Scientist: What is the target?

Colleague: A RelE/ParE family toxin from a type II toxin-antitoxin system in Bacillota, possibly just one domain of it.

Scientist: And where does the binder sit?

Colleague: It is a nanobody, lying mainly against two helices and an adjoining strand. Every structure and outcome here is a computed prediction, and none is an assay measurement.

Scientist: The target sequence is: MEYEKYKVIISEKAKNMLASNIAFIAKVSADAATKQKKAVIDGIRSLEQMPKRYPFFNEEYIPPNKYRKMFIKKWYLILYQIQEDVVYVDYILDYRKDYQWLDK

The starting nanobody, our first parent sequence, is: QVQLQESGGGLVQPGGSLRLSCAASGFTSSIILMRWYRQAPGEEREFVAFIFVSGGDTNYADSVKGRFTISRDNGKNTLYLQMNSLKPEDTAVYFCVADTLYSPSSWGQGTQVTVSS

Predicted complex (target, then binder):
Amino acid sequence: MEYEKYKVIISEKAKNMLASNIAFIAKVSADAATKQKKAVIDGIRSLEQMPKRYPFFNEEYIPPNKYRKMFIKKWYLILYQIQEDVVYVDYILDYRKDYQWLDK
Amino acid sequence: QVQLQESGGGLVQPGGSLRLSCAASGFTSSIILMRWYRQAPGEEREFVAFIFVSGGDTNYADSVKGRFTISRDNGKNTLYLQMNSLKPEDTAVYFCVADTLYSPSSWGQGTQVTVSS
């Protein structure tokens, strides 16, 4: 079933990942940190509409068809789940990093 | 929205101490990271310190390590910067920043710190 608008919830784990990404940039540039945070947040809010438009993230180390993946710019990978009319954002990852730690 | 109000700046002699405060109000439950920056006349803003809201981990610019301590009061949503062994090169306007969910980051208006004889 497709809803016209979904509620988007960012998990505590994803909040910490976002904070870490901001902190990394913030040491170099306050303005860049603000711009990157805005880009990530705007991308996540876009999941309020048509969140099923992005493909599943099917890697051997996670259950199949559990997470959908959305790329933001060329630097961030967002992993999220859809339950009814709610989108749960569980991971906000730097695209350039190894994802093998996700299986923990 | 989150509003930030700094206080505690002033004039101090070299070697002295000041404690800056930054009071956060509004939708403070959305804050995930708090930061201090400083800006001297004619210069770009310089990173000073940050503290994670979750876990309380901190980080400092090399120029202030061992002299400055960032902390927060968990119950009052107040950010602090304890500045010890102050030097003339610490003279600047100090800004606090709160990074929040779902909205732009908030900046305080700044508080002047002047270190001179």

Numbering runs sequentially along each chain, without an antibody scheme. Replacements are always in the nanobody, and the residues they touch are the target's. What happens with threonine 100 to arginine and proline 104 to tryptophan, both in CDR3?

Colleague: The backbone of Thr100 hydrogen-bonds to Lys37, which Pro104 only grazes. Predicted affinity is much lower. No reliable pose emerges, perhaps because the loop loses proline's rigidity while gaining bulk.

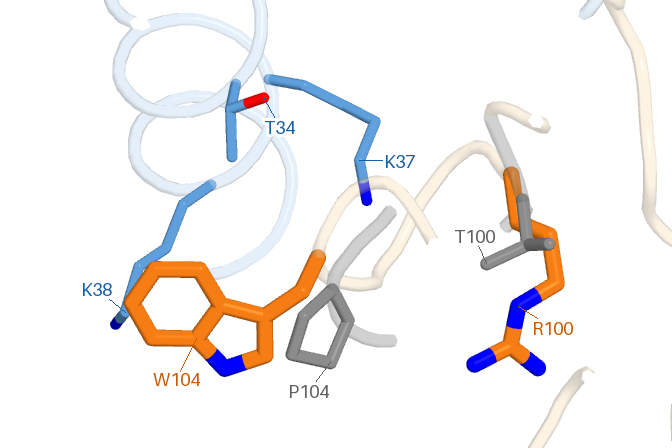
Threonine 100 to arginine and proline 104 to tryptophan, overlaid near Thr34, Lys37 and Lys38, with old side chains gray, new ones orange and target residues blue. These views use one predicted model apiece and draw its polar contacts as dashes; the discussion ignores those that don't recur across predictions.

Scientist: What about leucine 101 to tyrosine with serine 105 to arginine?

Colleague: In that same loop, Leu101 rests against Lys15 and Ser105 skims Lys37. The pair is predicted to destabilize the complex greatly. Its placement is uncertain, but more positive charge may suit this lysine-rich surface poorly.

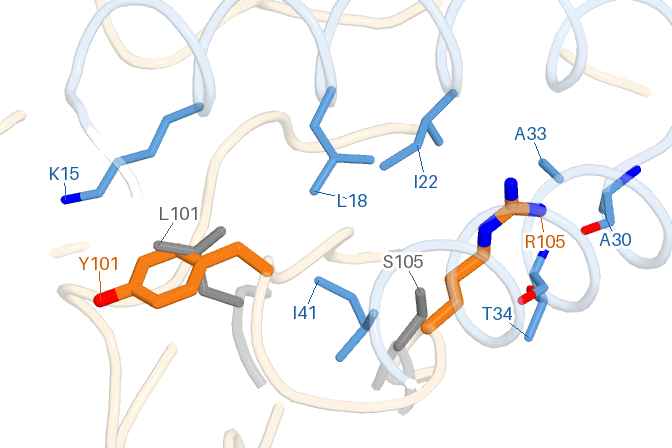
Leucine 101 to tyrosine and serine 105 to arginine, overlaid near Lys15, Leu18 and Thr34.

Scientist: And serine 105 to glutamate, with isoleucine 32 to phenylalanine in CDR1?

Colleague: Ile32 packs against Leu18 and Ala19, while Ser105 has just that light touch on Lys37. Predicted affinity is far lower, with no dependable pose. The ring might crowd the helix, though either replacement could be responsible.

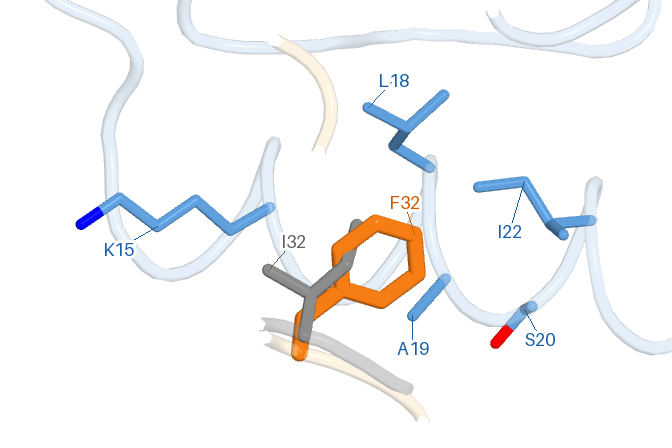
Isoleucine 32 to phenylalanine, overlaid near Leu18 and Ala19.

Scientist: Take isoleucine 32 to leucine, with phenylalanine 52 to tryptophan in CDR2.

Colleague: Both meet Ala19. Ile32 also reaches Leu18, and Phe52 covers Ser20 and Ala23. This variant is predicted to be strongly destabilizing. Its contacts are unresolved, but tryptophan may be too large for that stretch of helix.

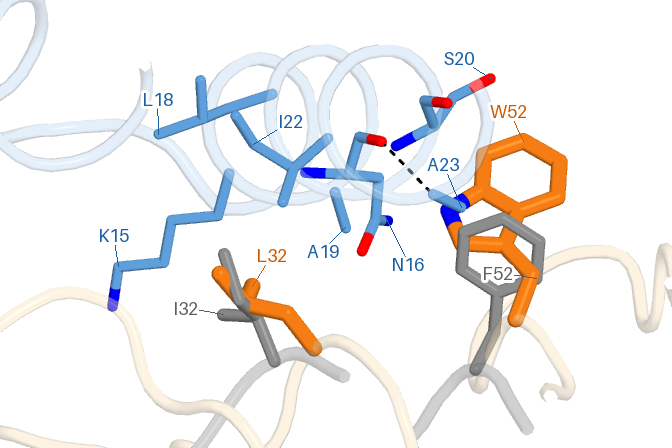
Isoleucine 32 to leucine and phenylalanine 52 to tryptophan, near Leu18, Ala19, Ser20 and Ala23.

Scientist: How do arginine 35 to serine and tyrosine 102 to glutamine fare?

Colleague: Arg35 in CDR1 leans on Ala26. Tyr102 in CDR3 packs against Ile10 and Arg45, and its backbone hydrogen-bonds to that arginine. Predicted affinity is much lower. The model settles on no pose, plausibly because both smaller side chains offer less packing surface.

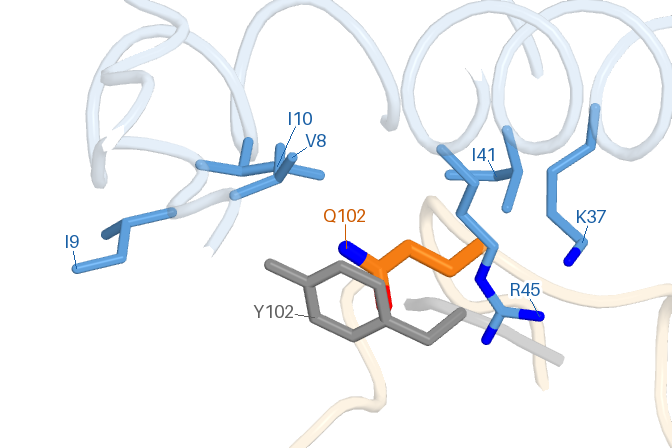
Tyrosine 102 to glutamine, overlaid near Ile10, Ile41 and Arg45.

Scientist: What of leucine 33 to isoleucine and serine 103 to glycine?

Colleague: Leu33 in CDR1 sits on Ile22 and Ala23, and the backbone of Ser103 bonds to Lys37. A large destabilization is predicted, without a trustworthy pose. Isoleucine's earlier branching could spoil the fit, or glycine could loosen CDR3.

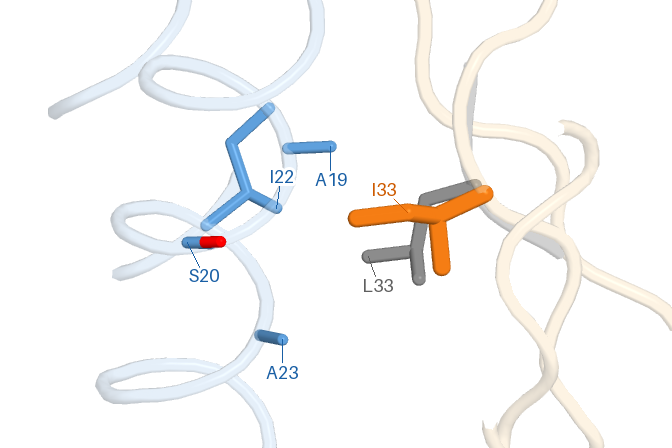
Leucine 33 to isoleucine, overlaid near Ile22 and Ala23.

Scientist: Suppose phenylalanine 50 to threonine accompanies phenylalanine 52 to tryptophan.

Colleague: These CDR2 rings share Ala23, with Phe50 extending to Lys27 and Phe52 to Ala19 and Ser20. Again predicted affinity is far lower. The pose is undetermined, but threonine probably cannot cover what a ring does.

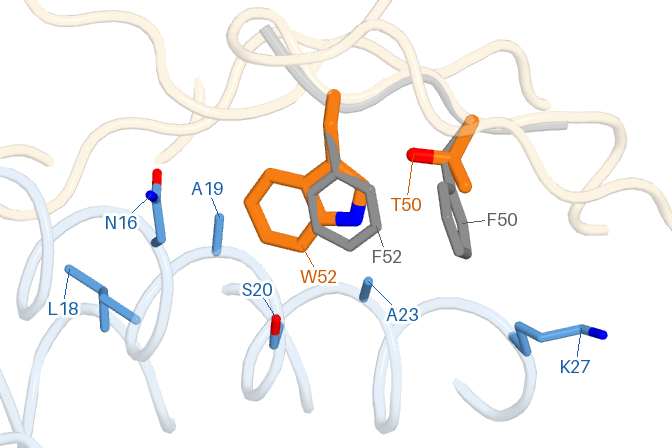
Phenylalanine 50 to threonine and phenylalanine 52 to tryptophan, overlaid near Ala19, Ala23 and Lys27.

Scientist: And leucine 33 to phenylalanine with phenylalanine 50 to methionine?

Colleague: Leu33 touches Ile22, Phe50 touches Lys27, and both meet Ala23. Predicted affinity is lower, and no clear pose forms. Both stay hydrophobic, so shape may matter too.

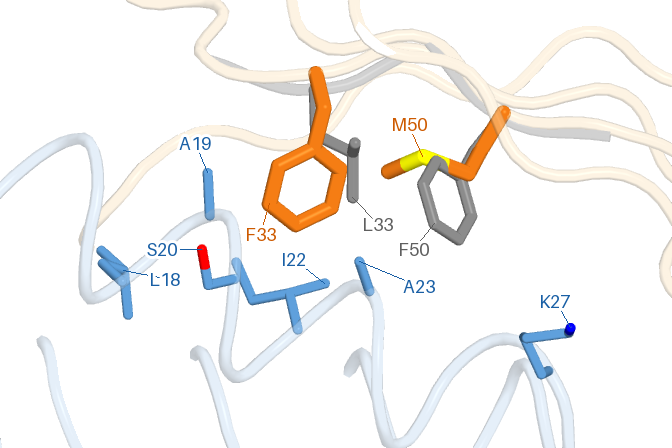
Leucine 33 to phenylalanine and phenylalanine 50 to methionine, overlaid near Ile22, Ala23 and Lys27.

Scientist: What about phenylalanine 52 to leucine and serine 105 to glycine?

Colleague: Phe52 spans Ala19, Ser20 and Ala23, and Ser105 brushes Lys37. This variant is predicted to stabilize the complex greatly and becomes the parent sequence. Leu52 keeps Ala19 and Ser20, while Gly105 has no lasting contact. The nanobody's Ile32 loses Leu18, and its Tyr102 loses the bond to Arg45. These losses don't explain the gain, though a smaller residue at 52 may seat more easily.

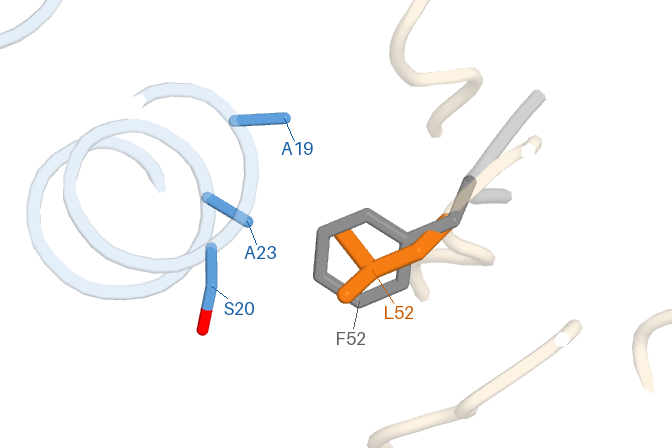
Phenylalanine 52 to leucine, near Ala19, Ser20 and Ala23.

Scientist: From there, what does threonine 100 to arginine do alongside serine 103 to glutamate?

Colleague: Both old residues hydrogen-bond to Lys37 through their backbones. Predicted affinity is higher, so this is the new parent sequence. Both bonds persist, and no new contact accounts for the improvement. Arg100 is evidently tolerated here, which casts suspicion on Trp104 in the first variant, although the background differs.

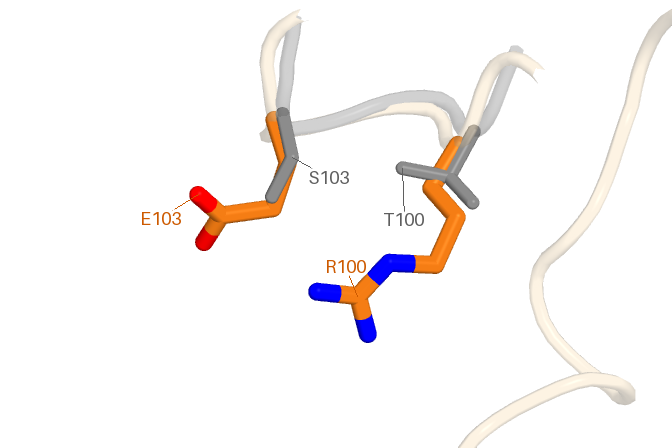
Threonine 100 to arginine and serine 103 to glutamate, with no target residue close enough to draw.

Scientist: Now consider arginine 35 to glutamine and glutamate 103 to glutamine.

Colleague: Arg35 lies against Ala26, and the backbone of Glu103 holds Lys37. The replacements are predicted to destabilize the complex severely. Gln103 keeps its bond, but Gln35 hardly reaches Ala26. The nanobody's Phe50 and Asn59 stop packing on Lys27, a loss that may outweigh the salt bridge its Asp99 gains with Lys37.

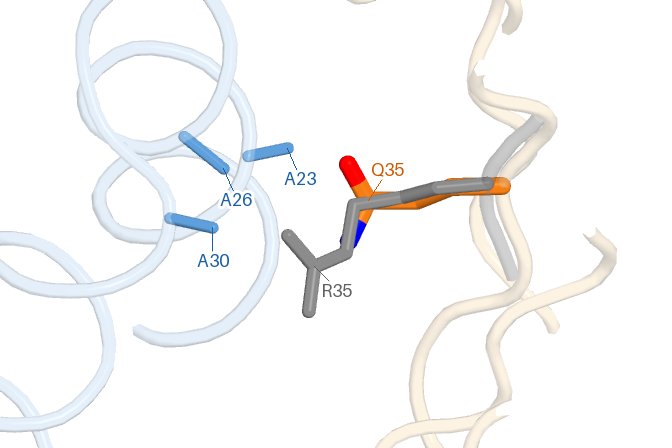
Arginine 35 to glutamine, near Ala23, Ala26 and Ala30.

Scientist: How about aspartate 99 to glutamine with tyrosine 102 to leucine?

Colleague: Asp99 in CDR3 only grazes Lys37, whereas Tyr102 now packs against Ile10, Ile41 and Arg45. Predicted affinity is much lower, with no credible pose. Leucine may be too small for that patch, and aspartate's charge may matter as well.

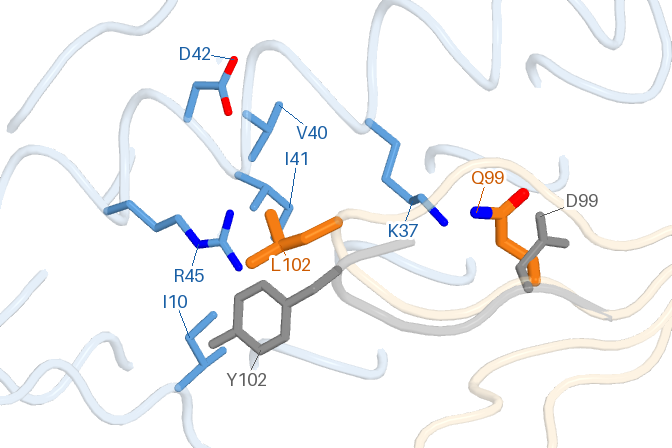
Aspartate 99 to glutamine and tyrosine 102 to leucine, overlaid near Ile10, Lys37, Ile41 and Arg45.

Scientist: And leucine 52 to phenylalanine with aspartate 99 to leucine?

Colleague: Leu52 contacts Ala19 and Ser20, and Asp99 is at the edge of Lys37. The prediction is a strongly destabilized complex. Its geometry is unclear, and either the restored ring or the lost charge could be the cause.

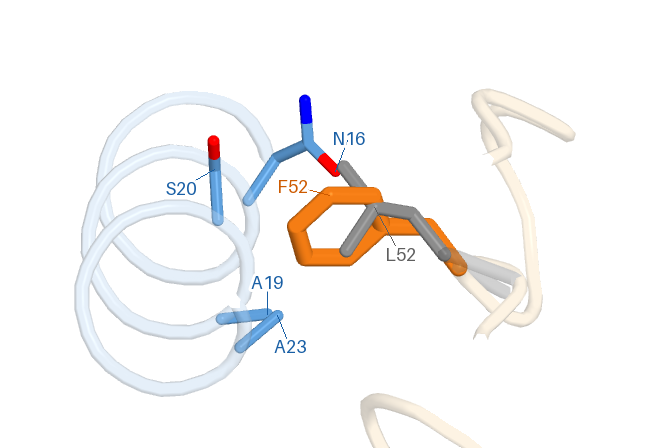
Leucine 52 to phenylalanine, overlaid near Ala19, Ser20 and Ala23.

Scientist: What comes of arginine 100 to serine and glycine 105 to aspartate?

Colleague: Arg100 bonds to Lys37 by its backbone, and Gly105 has no stable partner. Predicted affinity is higher, and both replacements enter the parent sequence. Ser100 keeps the backbone bond, and Asp105 adds a hydrogen bond to Thr34. That bond may help, as may a more negative loop beside Lys37.

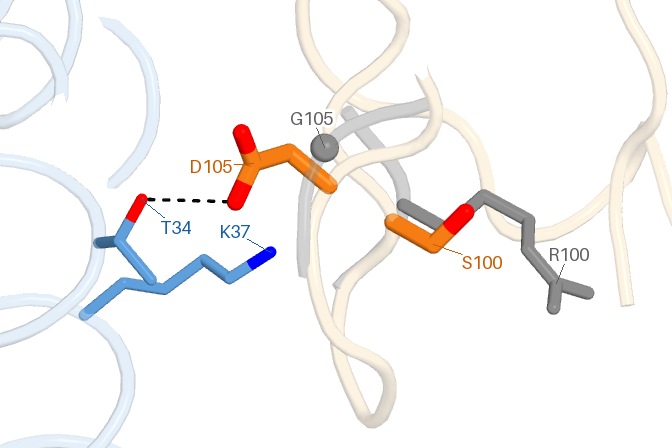
Arginine 100 to serine and glycine 105 to aspartate, near Thr34 and Lys37.

Scientist: Then what about aspartate 99 to asparagine with serine 100 to arginine?

Colleague: Asp99 lightly touches Lys37, to which the backbone of Ser100 bonds. Here predicted affinity is far lower. Arg100 retains the bond, Asn99 skims Ile22 and Lys37, and the nanobody's Asn59 gains packing on Phe24. Contacts don't explain the drop, but both replacements make the loop more positive near a lysine.

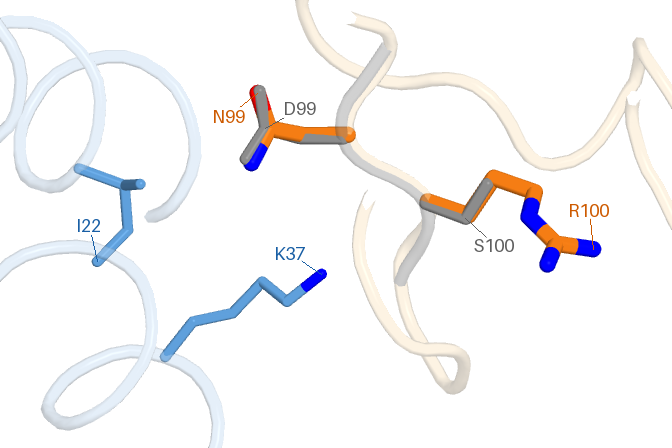
Aspartate 99 to asparagine and serine 100 to arginine, near Ile22 and Lys37.

Scientist: How do isoleucine 32 to aspartate and arginine 35 to isoleucine compare?

Colleague: Ile32 rests on Ala19, and Arg35 on Ala26. The variant is predicted to destabilize the complex. Both new side chains scarcely touch those alanines. The nanobody's Asp99 gains packing and a salt bridge with Lys37, and its Trp107 packs on Ala30, but these apparently cannot offset the looser CDR1.

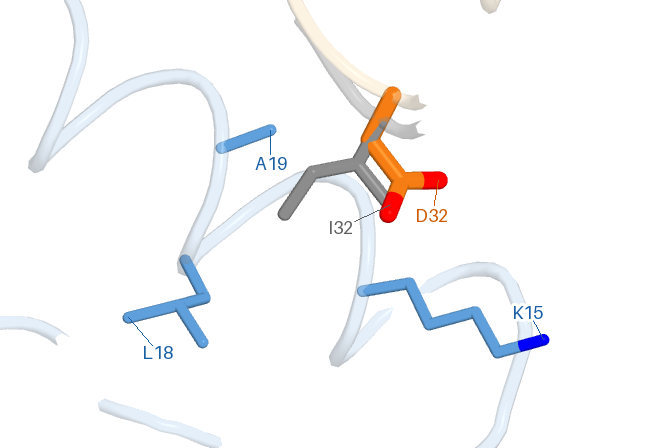
Isoleucine 32 to aspartate, near Lys15, Leu18 and Ala19.

Scientist: What about leucine 52 to tyrosine and asparagine 59 to lysine, both in CDR2?

Colleague: Leu52 covers Ala19 and Ser20, while Asn59 packs against and hydrogen-bonds to Lys27. Predicted affinity is much lower. Tyr52 adds Ala23, but Lys59 holds nothing steadily, possibly repelled by Lys27. Elsewhere in the nanobody, Asp99 gains Ile22 and Trp107 gains Ala30, yet Phe50 loses Phe24, and Leu101 and Tyr102 lose Ile41.

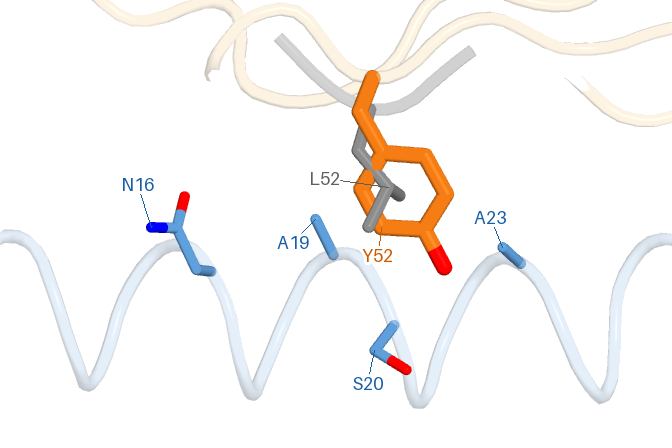
Leucine 52 to tyrosine, near Ala19, Ser20 and Ala23.

Scientist: And leucine 101 to alanine with tyrosine 102 to glycine?

Colleague: Both pack against Ile10 and Ile41, with Leu101 also on Lys15 and Tyr102 on Arg45. This pair is predicted to destabilize the complex greatly. Ala101 keeps only Lys15, and Gly102 makes just a backbone bond to Arg45. The nanobody's Phe50 loses Phe24 and its Leu52 loses Ser20, though its Trp107 gains Ala30. Uncovering the two isoleucines is the likely cost.

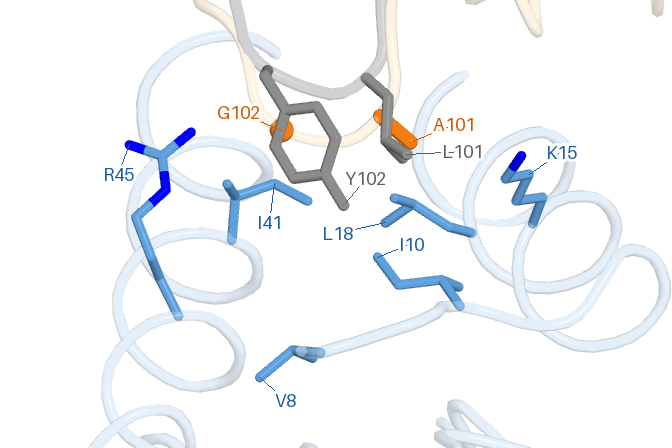
Leucine 101 to alanine and tyrosine 102 to glycine, near Ile10, Lys15, Ile41 and Arg45.

Scientist: What happens with phenylalanine 50 to leucine and proline 104 to lysine?

Colleague: Phe50 spans Ala23, Phe24 and Lys27, and Pro104 brushes Lys37. Predicted affinity is lower. Leu50 retains only Ala23, and Lys104 still just skims Lys37. The nanobody's Trp107 gains Ala30, but its Tyr102 stops packing on Ile41 and Arg45. Leucine seems to lack the ring's reach, and losing proline may shift CDR3.

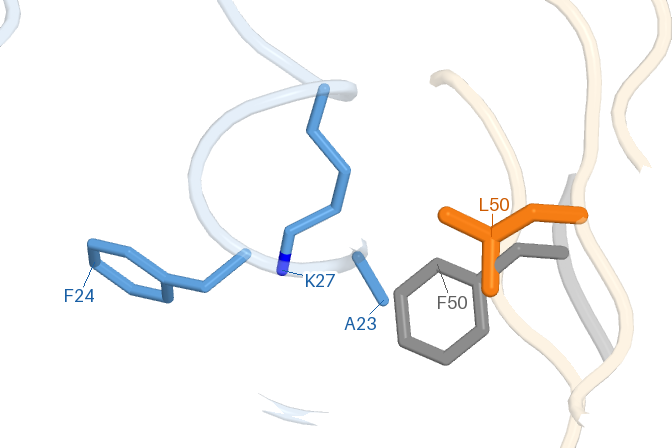
Phenylalanine 50 to leucine, near Ala23, Phe24 and Lys27.

Scientist: Which design is best overall?

Colleague: The one carrying Leu52, Ser100, Glu103 and Asp105. Its modelled interface is confident, and its predicted affinity is far higher than the starting nanobody's. Its sequence is: QVQLQESGGGLVQPGGSLRLSCAASGFTSSIILMRWYRQAPGEEREFVAFILVSGGDTNYADSVKGRFTISRDNGKNTLYLQMNSLKPEDTAVYFCVADSLYEPDSWGQGTQVTVSS

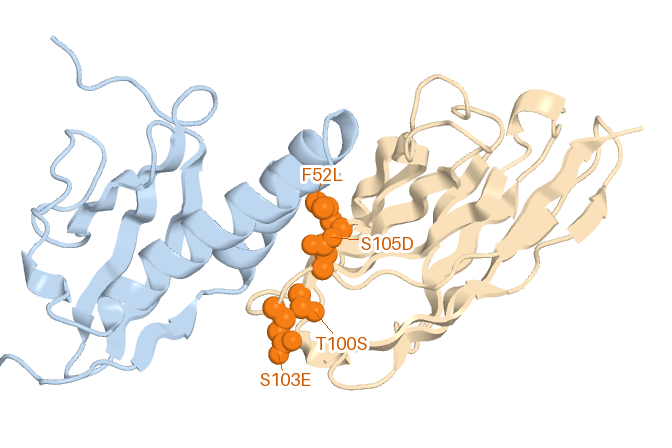
The final complex, with the target pale blue, the nanobody pale orange and side chains that differ from the start as orange spheres.

Scientist: So what does this target want from a binder?

Colleague: Replacements come in pairs, so individual roles are inferred. Along the helix from Ala19 to Lys27, the predictions favor fitted hydrophobic side chains on the nanobody: Ile32, Leu33, a ring at 50 and leucine at 52. They favor keeping Arg35 against Ala26 and Asn59 bonded to Lys27. Framework residues Tyr37 and Phe47, never varied, also hold this helix.

In CDR3, they favor Leu101 and Tyr102 covering the target's Ile10 and Ile41, backbone bonds from positions 100 and 103 to Lys37, and Pro104 left in place. The preferred loop is acidic, with Asp99, Glu103 and an Asp105 that bonds to Thr34. They disfavor aromatic bulk at 52, smaller side chains at 35, 50 or 102, lysine facing Lys27, and a net gain of positive charge around Lys37.